Target, a DUF4387 domain-containing protein from Alphaproteobacteria: MVEFKLINIEENVWVVRFEITFYGTDNQGKSFREIKENSMKFDSSFEILNKLPFVSKENVEINFLLWVDKISPEKLVPLPHDYYSENVRYGEESVEVLEVYQN

Starting design, a 77-residue minibinder: SPEARERLEELIARREELQDALDTGKVRTTSPFRIKLARKALNQAGKDEEKIAEGPSPEIEIQARALLNIAYTLLFQ

Backbone model:
């Protein structure tokens, strides 16, 4: 999919805007909290993964969060480079959906 | 129709069983993320059931059942 154009353009391209929160300790042992924002586009191929049709923004949100449950956080945003990765926490519960809309 | 009402009652019963399991903590998962997401799915299934009660719709029934399957998977798989 990524390598191909969506030639038969689906009217149901959805956009999910979200933030993800990273927690951890820096190299001085102090706690930190960082928030990153991103957006992702989804078409009907993501419905197949969860078998939940994209007929409402609520269903799209549920489908997105199901996908988040399955993936590594790196697919959502780059991990902070200047933090020790073994001391950084992130995960599904750190993701908050901000907006869901259809293009 | 009696058949459509029976299918709706089955959906409602299944949703109520999952909701009770979630509310009493009788689920397999300990993930707060999965619990929150299952709750969202159950809420949406309830809204779909209200629409089915106003008039049977095979498409909405399929969606409601998918949502209940999703909630079950999140809580017990």
């Amino acid at each position: 999919m990524v390598e191909f154009k969506l030639i038969n353009i689906e009217e149901n391209v959805w956009v999910v805007r979200f933030e993800i929160t990273f927690y951890g300790t820096d190299n001085q042992g102090k706690s930190f909290r960082e928030i990153k924002e991103n957006s992702m586009k989804f078409d009907s191929s993501f419905e197949i993964l969860n078998k939940l049709p994209f007929v409402s923004k609520e269903n799209v949100e549920i489908n997105f969060l199901l996908w988040v449950d399955k993936i590594s956080p790196e697919k959502l945003v780059p991990l902070p480079h200047d933090y020790y990765s073994e001391n950084v926490r992130y995960g599904e519960e750190s993701v908050e959906v901000l907006e869901v809309y259809q293009n | 129709s009696p058949e459509a009402r029976e299918r709706l009652e089955e959906l409602i019963a299944r949703r109520e069983e999952l909701q009770d399991a979630l509310d009493t903590g009788k689920v397999r998962t300990t993930s707060p993320f999965r619990i929150k997401l299952a709750r969202k799915a159950l809420n949406q299934a309830g809204k779909d059931e209200e629409k089915i009660a106003e008039g049977p719709s095979p498409e909405i029934e399929i969606q409601a059942r998918a949502l209940l399957n999703i909630a079950y998977t999140l809580l017990f798989q």

The site centred on a helical stretch of the target, where hydrophobic I62, L65, L66 and V68 lay among polar N59 and acidic E58, E61 and D69. Loop residues K51 to F54 and a segment around E92 bordered it. The starting binder met this surface with helix 2 (F33, R34, L37, K40) and helix 3 (Q63, L67, I70, L74). All structures and effects described here were computed predictions, and none was measured in a lab.

## Variant 1: F33→I, K40→M, Q44→I

These helix 2 mutations were predicted to destabilize the complex greatly relative to the start. F33 had rested against target L65, V68, D69 and E92, whereas I33 found no steady partner. M40 touched target E61 and I62 but could not keep lysine's salt bridge to E61, and I44 settled against target E58. Losing either the ring or the charge could have been responsible.

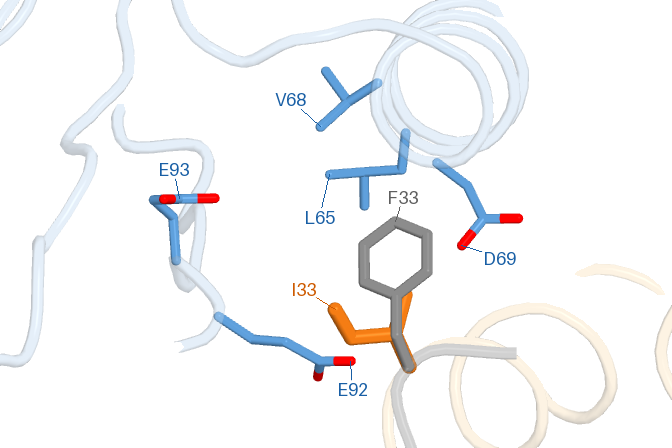
F33→I, with the old side chain in gray, the new one in orange, and target L65, V68, D69 and E92 in blue. Dashes in these pictures mark polar contacts in a single prediction; the text goes by what most predictions agree on, which may be fewer bonds.

## Variant 2: F33→G, R34→V, Q63→L

A large destabilization was predicted for this combination. The binder could not be placed reliably, so its new contacts were unknown. The mutations removed the F33 ring, R34's salt bridge to target D69 and Q63's hydrogen bond to target N59, and glycine may also have loosened helix 2.

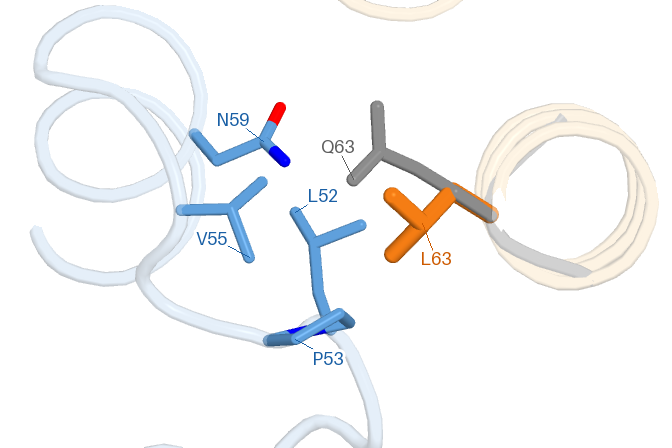
Q63→L near target L52, P53 and N59, with the variant laid onto the earlier design's pose.

## Variant 3: L67→I

This helix 3 mutation was predicted to stabilize the complex, giving a new running best. Isoleucine lay against target L52 as leucine had, while binder K40 gained packing against target E61 and I62. The different branching may have adjusted how the helices sat.

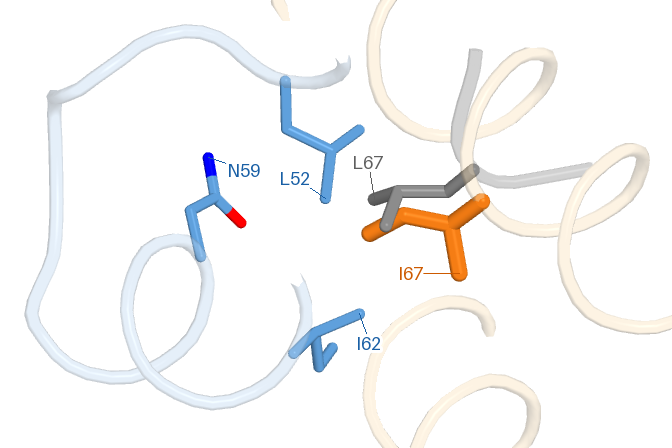
L67→I beside target L52, N59 and I62.

## Variant 4: K40→L

Leucine here was predicted to destabilize the complex. It still reached target E61 and I62, but lost the contact with L65 and the salt bridge to E61. Hydrophobic packing apparently could not replace a positive charge beside that glutamate.

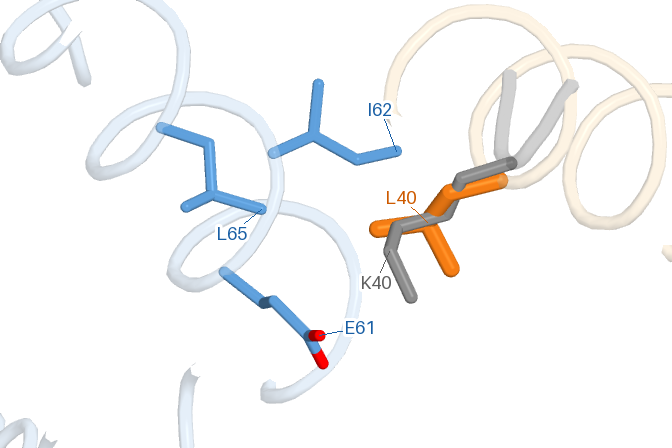
K40→L beside target E61, I62 and L65.

## Variant 5: L74→A

Shortening this helix 3 residue was predicted to destabilize the complex sharply. L74 had leaned on target L66, while alanine made no lasting contact, probably leaving that hydrophobic side chain poorly covered. Binder Q63 and I70 gained some packing, but K40 lost some.

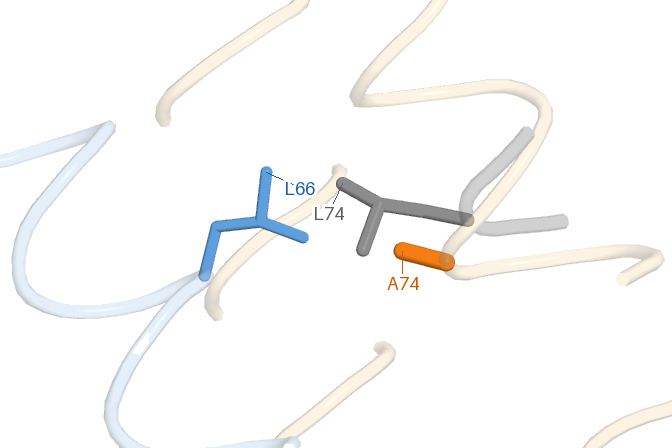
L74→A opposite target L66.

## Variant 6: K40→T, Q44→M, L74→Y

Together, these mutations were predicted to destabilize the complex severely. M44 spread over target E58, N59 and I62, and Y74 kept target L66 while hydrogen bonding to D69. However, T40 gave up the salt bridge to target E61, and binder R34 lost its own to target D69. Those losses may have outweighed the added contacts.

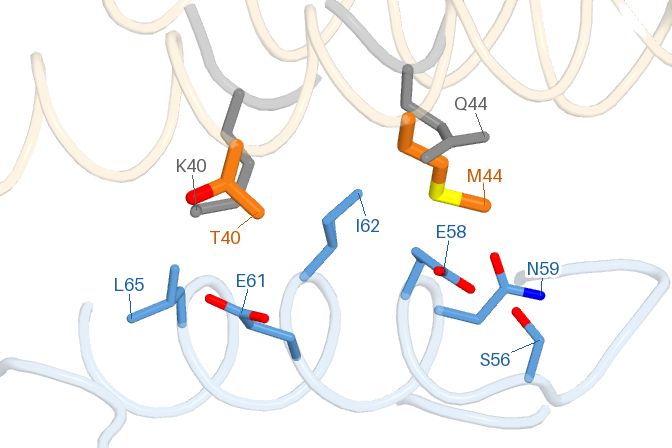
K40→T and Q44→M near target E58, N59, E61 and I62.

## Variant 7: S31→N, L37→W, L74→F

The prediction for this set was strong destabilization. L37 had fitted against target I62, L65 and L66, whereas W37 met L65 and D69. The binder shifted, and its F33 left target L65, V68 and D69, suggesting that the larger rings did not fit the original arrangement. F74 contacted target L65 and L66, and loop position 31 stayed peripheral.

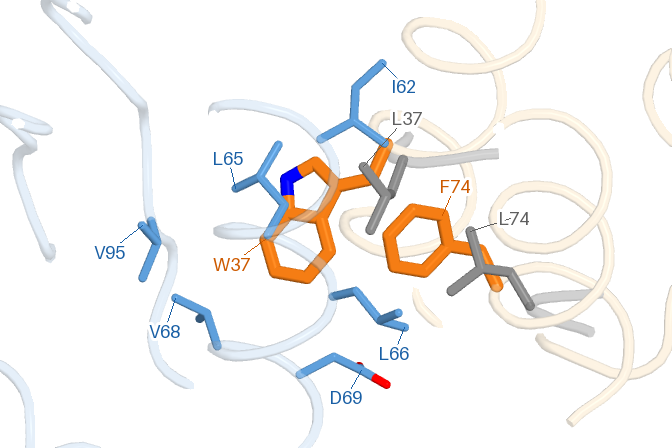
L37→W and L74→F among target I62, L65, L66 and D69.

## Variant 8: Q63→N

The shorter amide was predicted to stabilize the complex and joined I67 in the running best. On helix 3, N63 kept the hydrogen bond to target N59 and added packing against P53 and F54. Removing a methylene probably let it sit closer to that loop while retaining its polar partner.

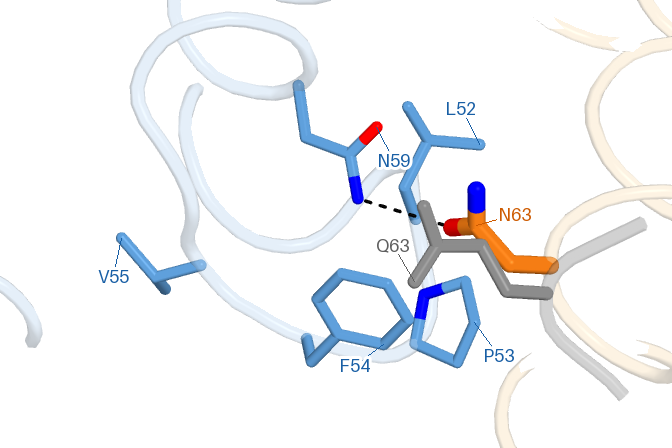
Q63→N beside target P53, F54 and N59.

## Variant 9: F33→K, E59→K, I67→M

This variant was predicted to destabilize the complex greatly. K33 abandoned target L65, V68 and D69 for E92 and the backbone of E93, plausibly because a charged tip suited the hydrophobic patch poorly. On helix 3, K59 only grazed target F54, where glutamate had packed, and M67 traded target L52 for I62.

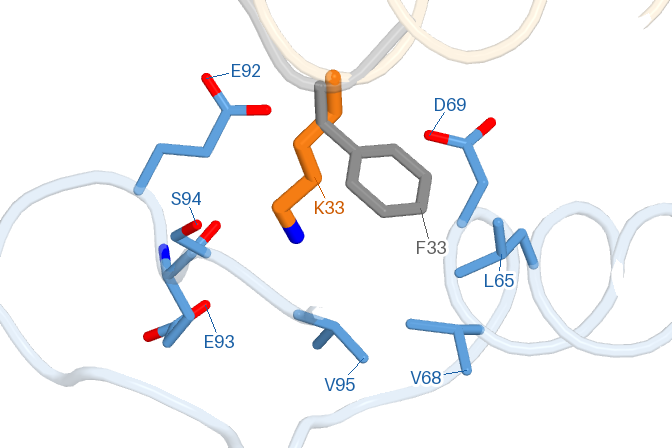
F33→K with target L65, V68, D69, E92 and E93.

## Variant 10: S31→K, A66→F, Q77→Y

Destabilization was predicted for these mutations. On helix 3, F66 reached target K51 and L52, a loop that alanine had only brushed, but binder I67 lost its contact with target L52. The ring may have displaced its neighbour. Binder loop positions 31 and 77 made little or no contact before or after.

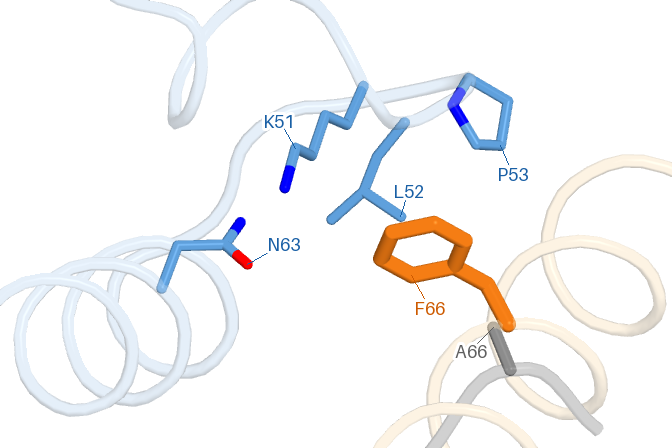
A66→F beside target K51, L52 and P53.

## Variant 11: R34→M, K40→V, N63→Y

These mutations were predicted to destabilize the complex severely, and no dependable binding arrangement emerged. Uncharged M34 and V40 could not form the salt bridges to target D69 and E61. Tyrosine may also have been too bulky for asparagine's place among target P53, F54 and N59.

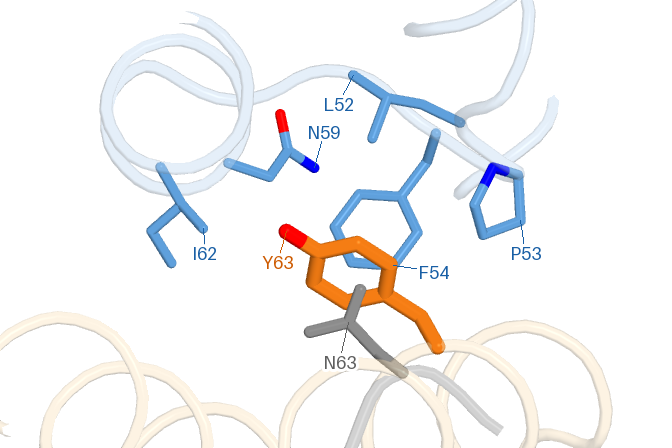
N63→Y with target P53, F54 and N59.

## Variant 12: P32→R, F33→Y, I67→V

In combination, these were predicted to destabilize the complex. Y33 kept the ring's contacts with target L65, V68 and D69 and added a hydrogen bond to the L65 backbone. V67 still touched target L52, while R32 lost only proline's glancing contact with target E92. The contacts did not explain the decline.

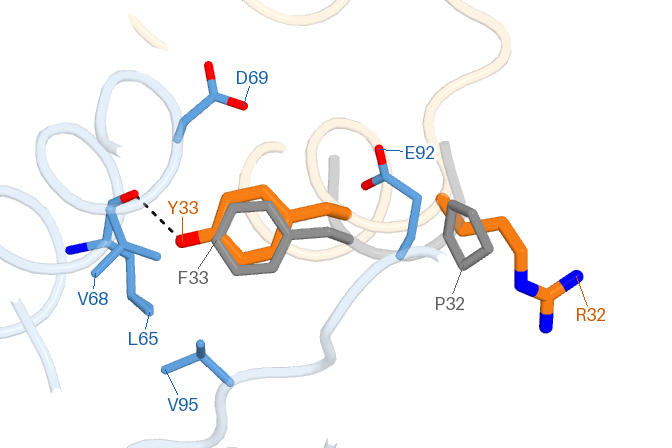
F33→Y and P32→R near target L65, V68, D69 and E92.

## Variant 13: F33→K, R34→Y, L37→A

Strong destabilization was predicted for these helix 2 mutations. The binder's placement was too uncertain to read new contacts. The replaced residues had covered target L65, L66 and V68 and paired with D69, so both hydrophobic and electrostatic support probably disappeared.

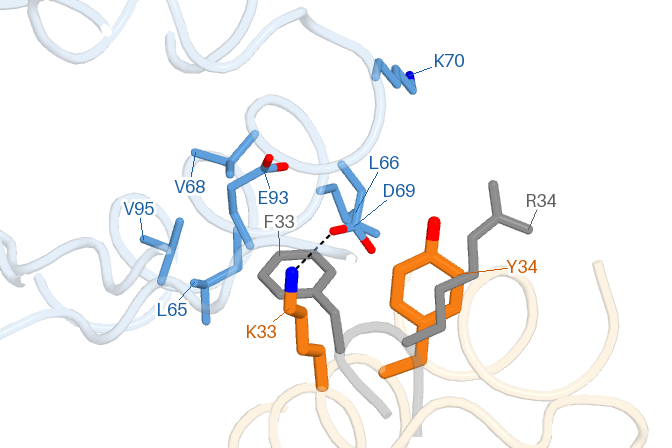
F33→K and R34→Y with target L65, V68, D69 and K70.

## Variant 14: K40→E

This charge reversal alone was predicted to destabilize the complex greatly. Lysine had touched target L65 and formed a salt bridge with E61, whereas glutamate left the binder without a reliable placement. Repulsion from target E61 would explain why an acid fared worse than neutral leucine had.

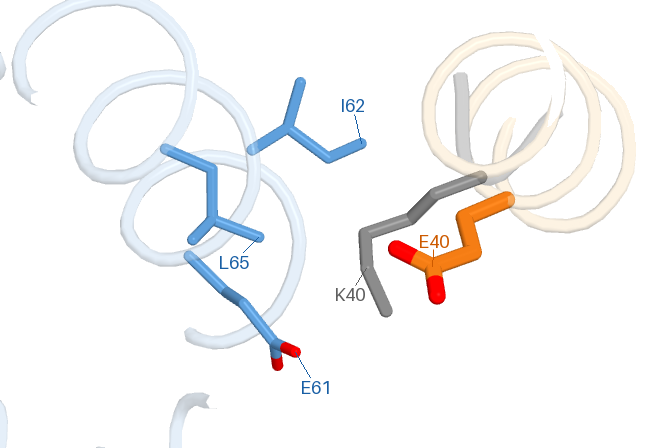
K40→E with target E61, I62 and L65.

## Variant 15: F33→M, I70→Q, Q77→S

A large predicted destabilization followed these mutations. M33 left the patch at target L65, V68 and D69 and merely skimmed V95. On helix 3, Q70 kept target L66 and hydrogen bonded to the target's N63, but lost target L52. The binder's terminal S77 stayed free, so reduced hydrophobic packing at the other positions was a likely cause.

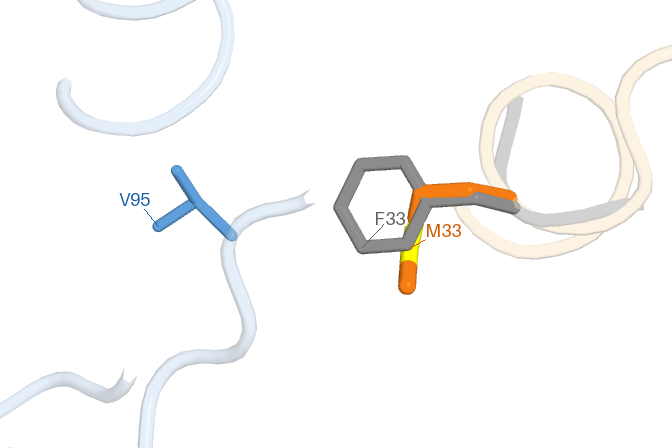
F33→M near target V95, with the old binder laid onto the new pose.

## Variant 16: P32→E, A41→L, I62→E

This set was predicted to stabilize the complex, and all three mutations entered the running best. On helix 2, E32 made a backbone hydrogen bond to target E92, and L41 packed against target I62, which alanine had scarcely reached. On helix 3, E62 lay against target P53 as isoleucine had. Either new contact could have helped, but no mutation was tested alone.

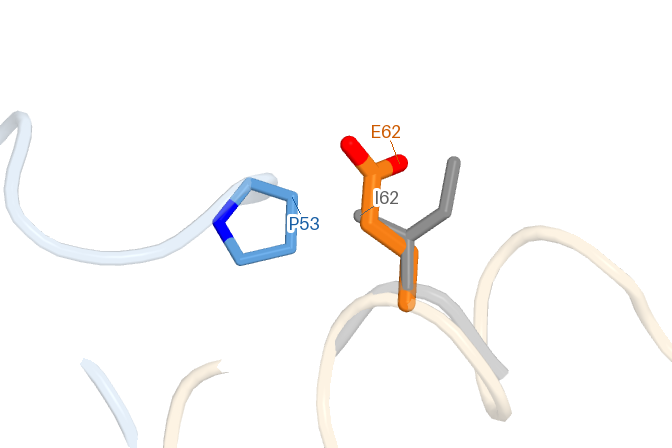
Binder I62→E beside target P53.

## Variant 17: E62→Q

This mutation was predicted to leave stability essentially unchanged, and the running best kept E62. Both side chains rested against target P53, suggesting that the negative charge mattered little there.

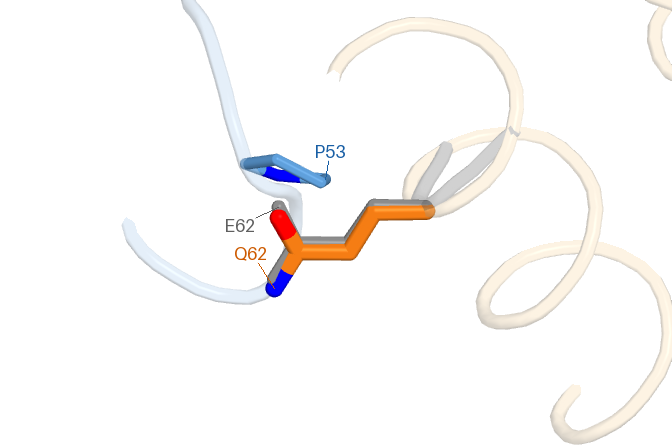
E62→Q beside target P53.

## Variant 18: F33→I, Q44→Y, E62→Y

These mutations were predicted to destabilize the complex strongly. I33 lost target L65, V68 and D69, and binder E32 lost its backbone hydrogen bond to target E92. Both tyrosines preserved the earlier packing, and Y44 added a hydrogen bond to target E61, making the missing ring at position 33 the likeliest cause.

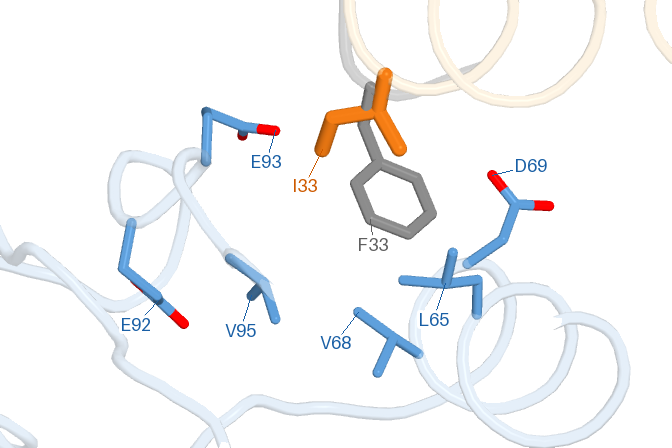
F33→I with target L65, V68, D69, E92 and E93.

## The overall best design

Variant 16 was the overall best, carrying P32→E, A41→L, I62→E, Q63→N and L67→I. Its interface was modelled with confidence, and its complex was predicted to be far more stable than the starting one.

Final sequence: SPEARERLEELIARREELQDALDTGKVRTTSEFRIKLARKLLNQAGKDEEKIAEGPSPEIEENARAILNIAYTLLFQ

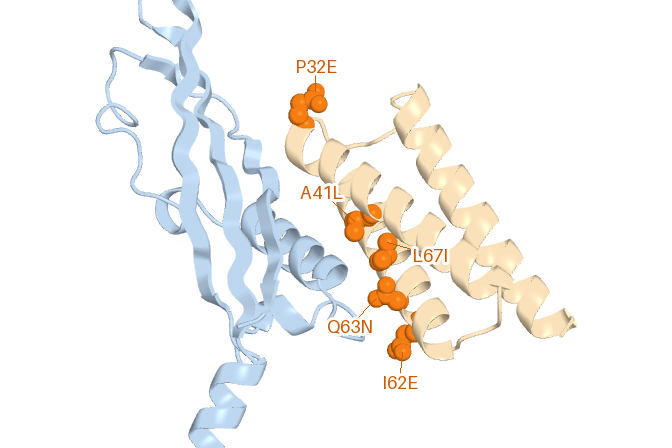
The whole final complex, with the target in pale blue, the binder in pale orange, and side chains that differ from the start as orange spheres.

## What the target wanted from a binder

The predictions favored hydrophobic cover for the target helix: binder F33 over target L65 and V68, binder L37, I70 and L74 around target L66, and binder L41 against target I62. Of these, only L74 was tested alone. Every variant that replaced F33 fared worse, although each carried other mutations.

Around that core, the predictions favored positive side chains facing target acids, most clearly binder K40 opposite target E61. Binder R34 and K36 also paired with target D69 and E96 in the final model. Helix 3 did best with a short amide at 63, beside target N59, and isoleucine at 67, while position 62 accepted glutamate or glutamine.

The clearest things to avoid were removing or reversing the charge at binder position 40 and trimming 74 to alanine. Combined mutations also argued against losing the ring at 33 or placing a bulky aromatic at 37. New contacts elsewhere generally did not restore predicted stability once these central interactions were lost.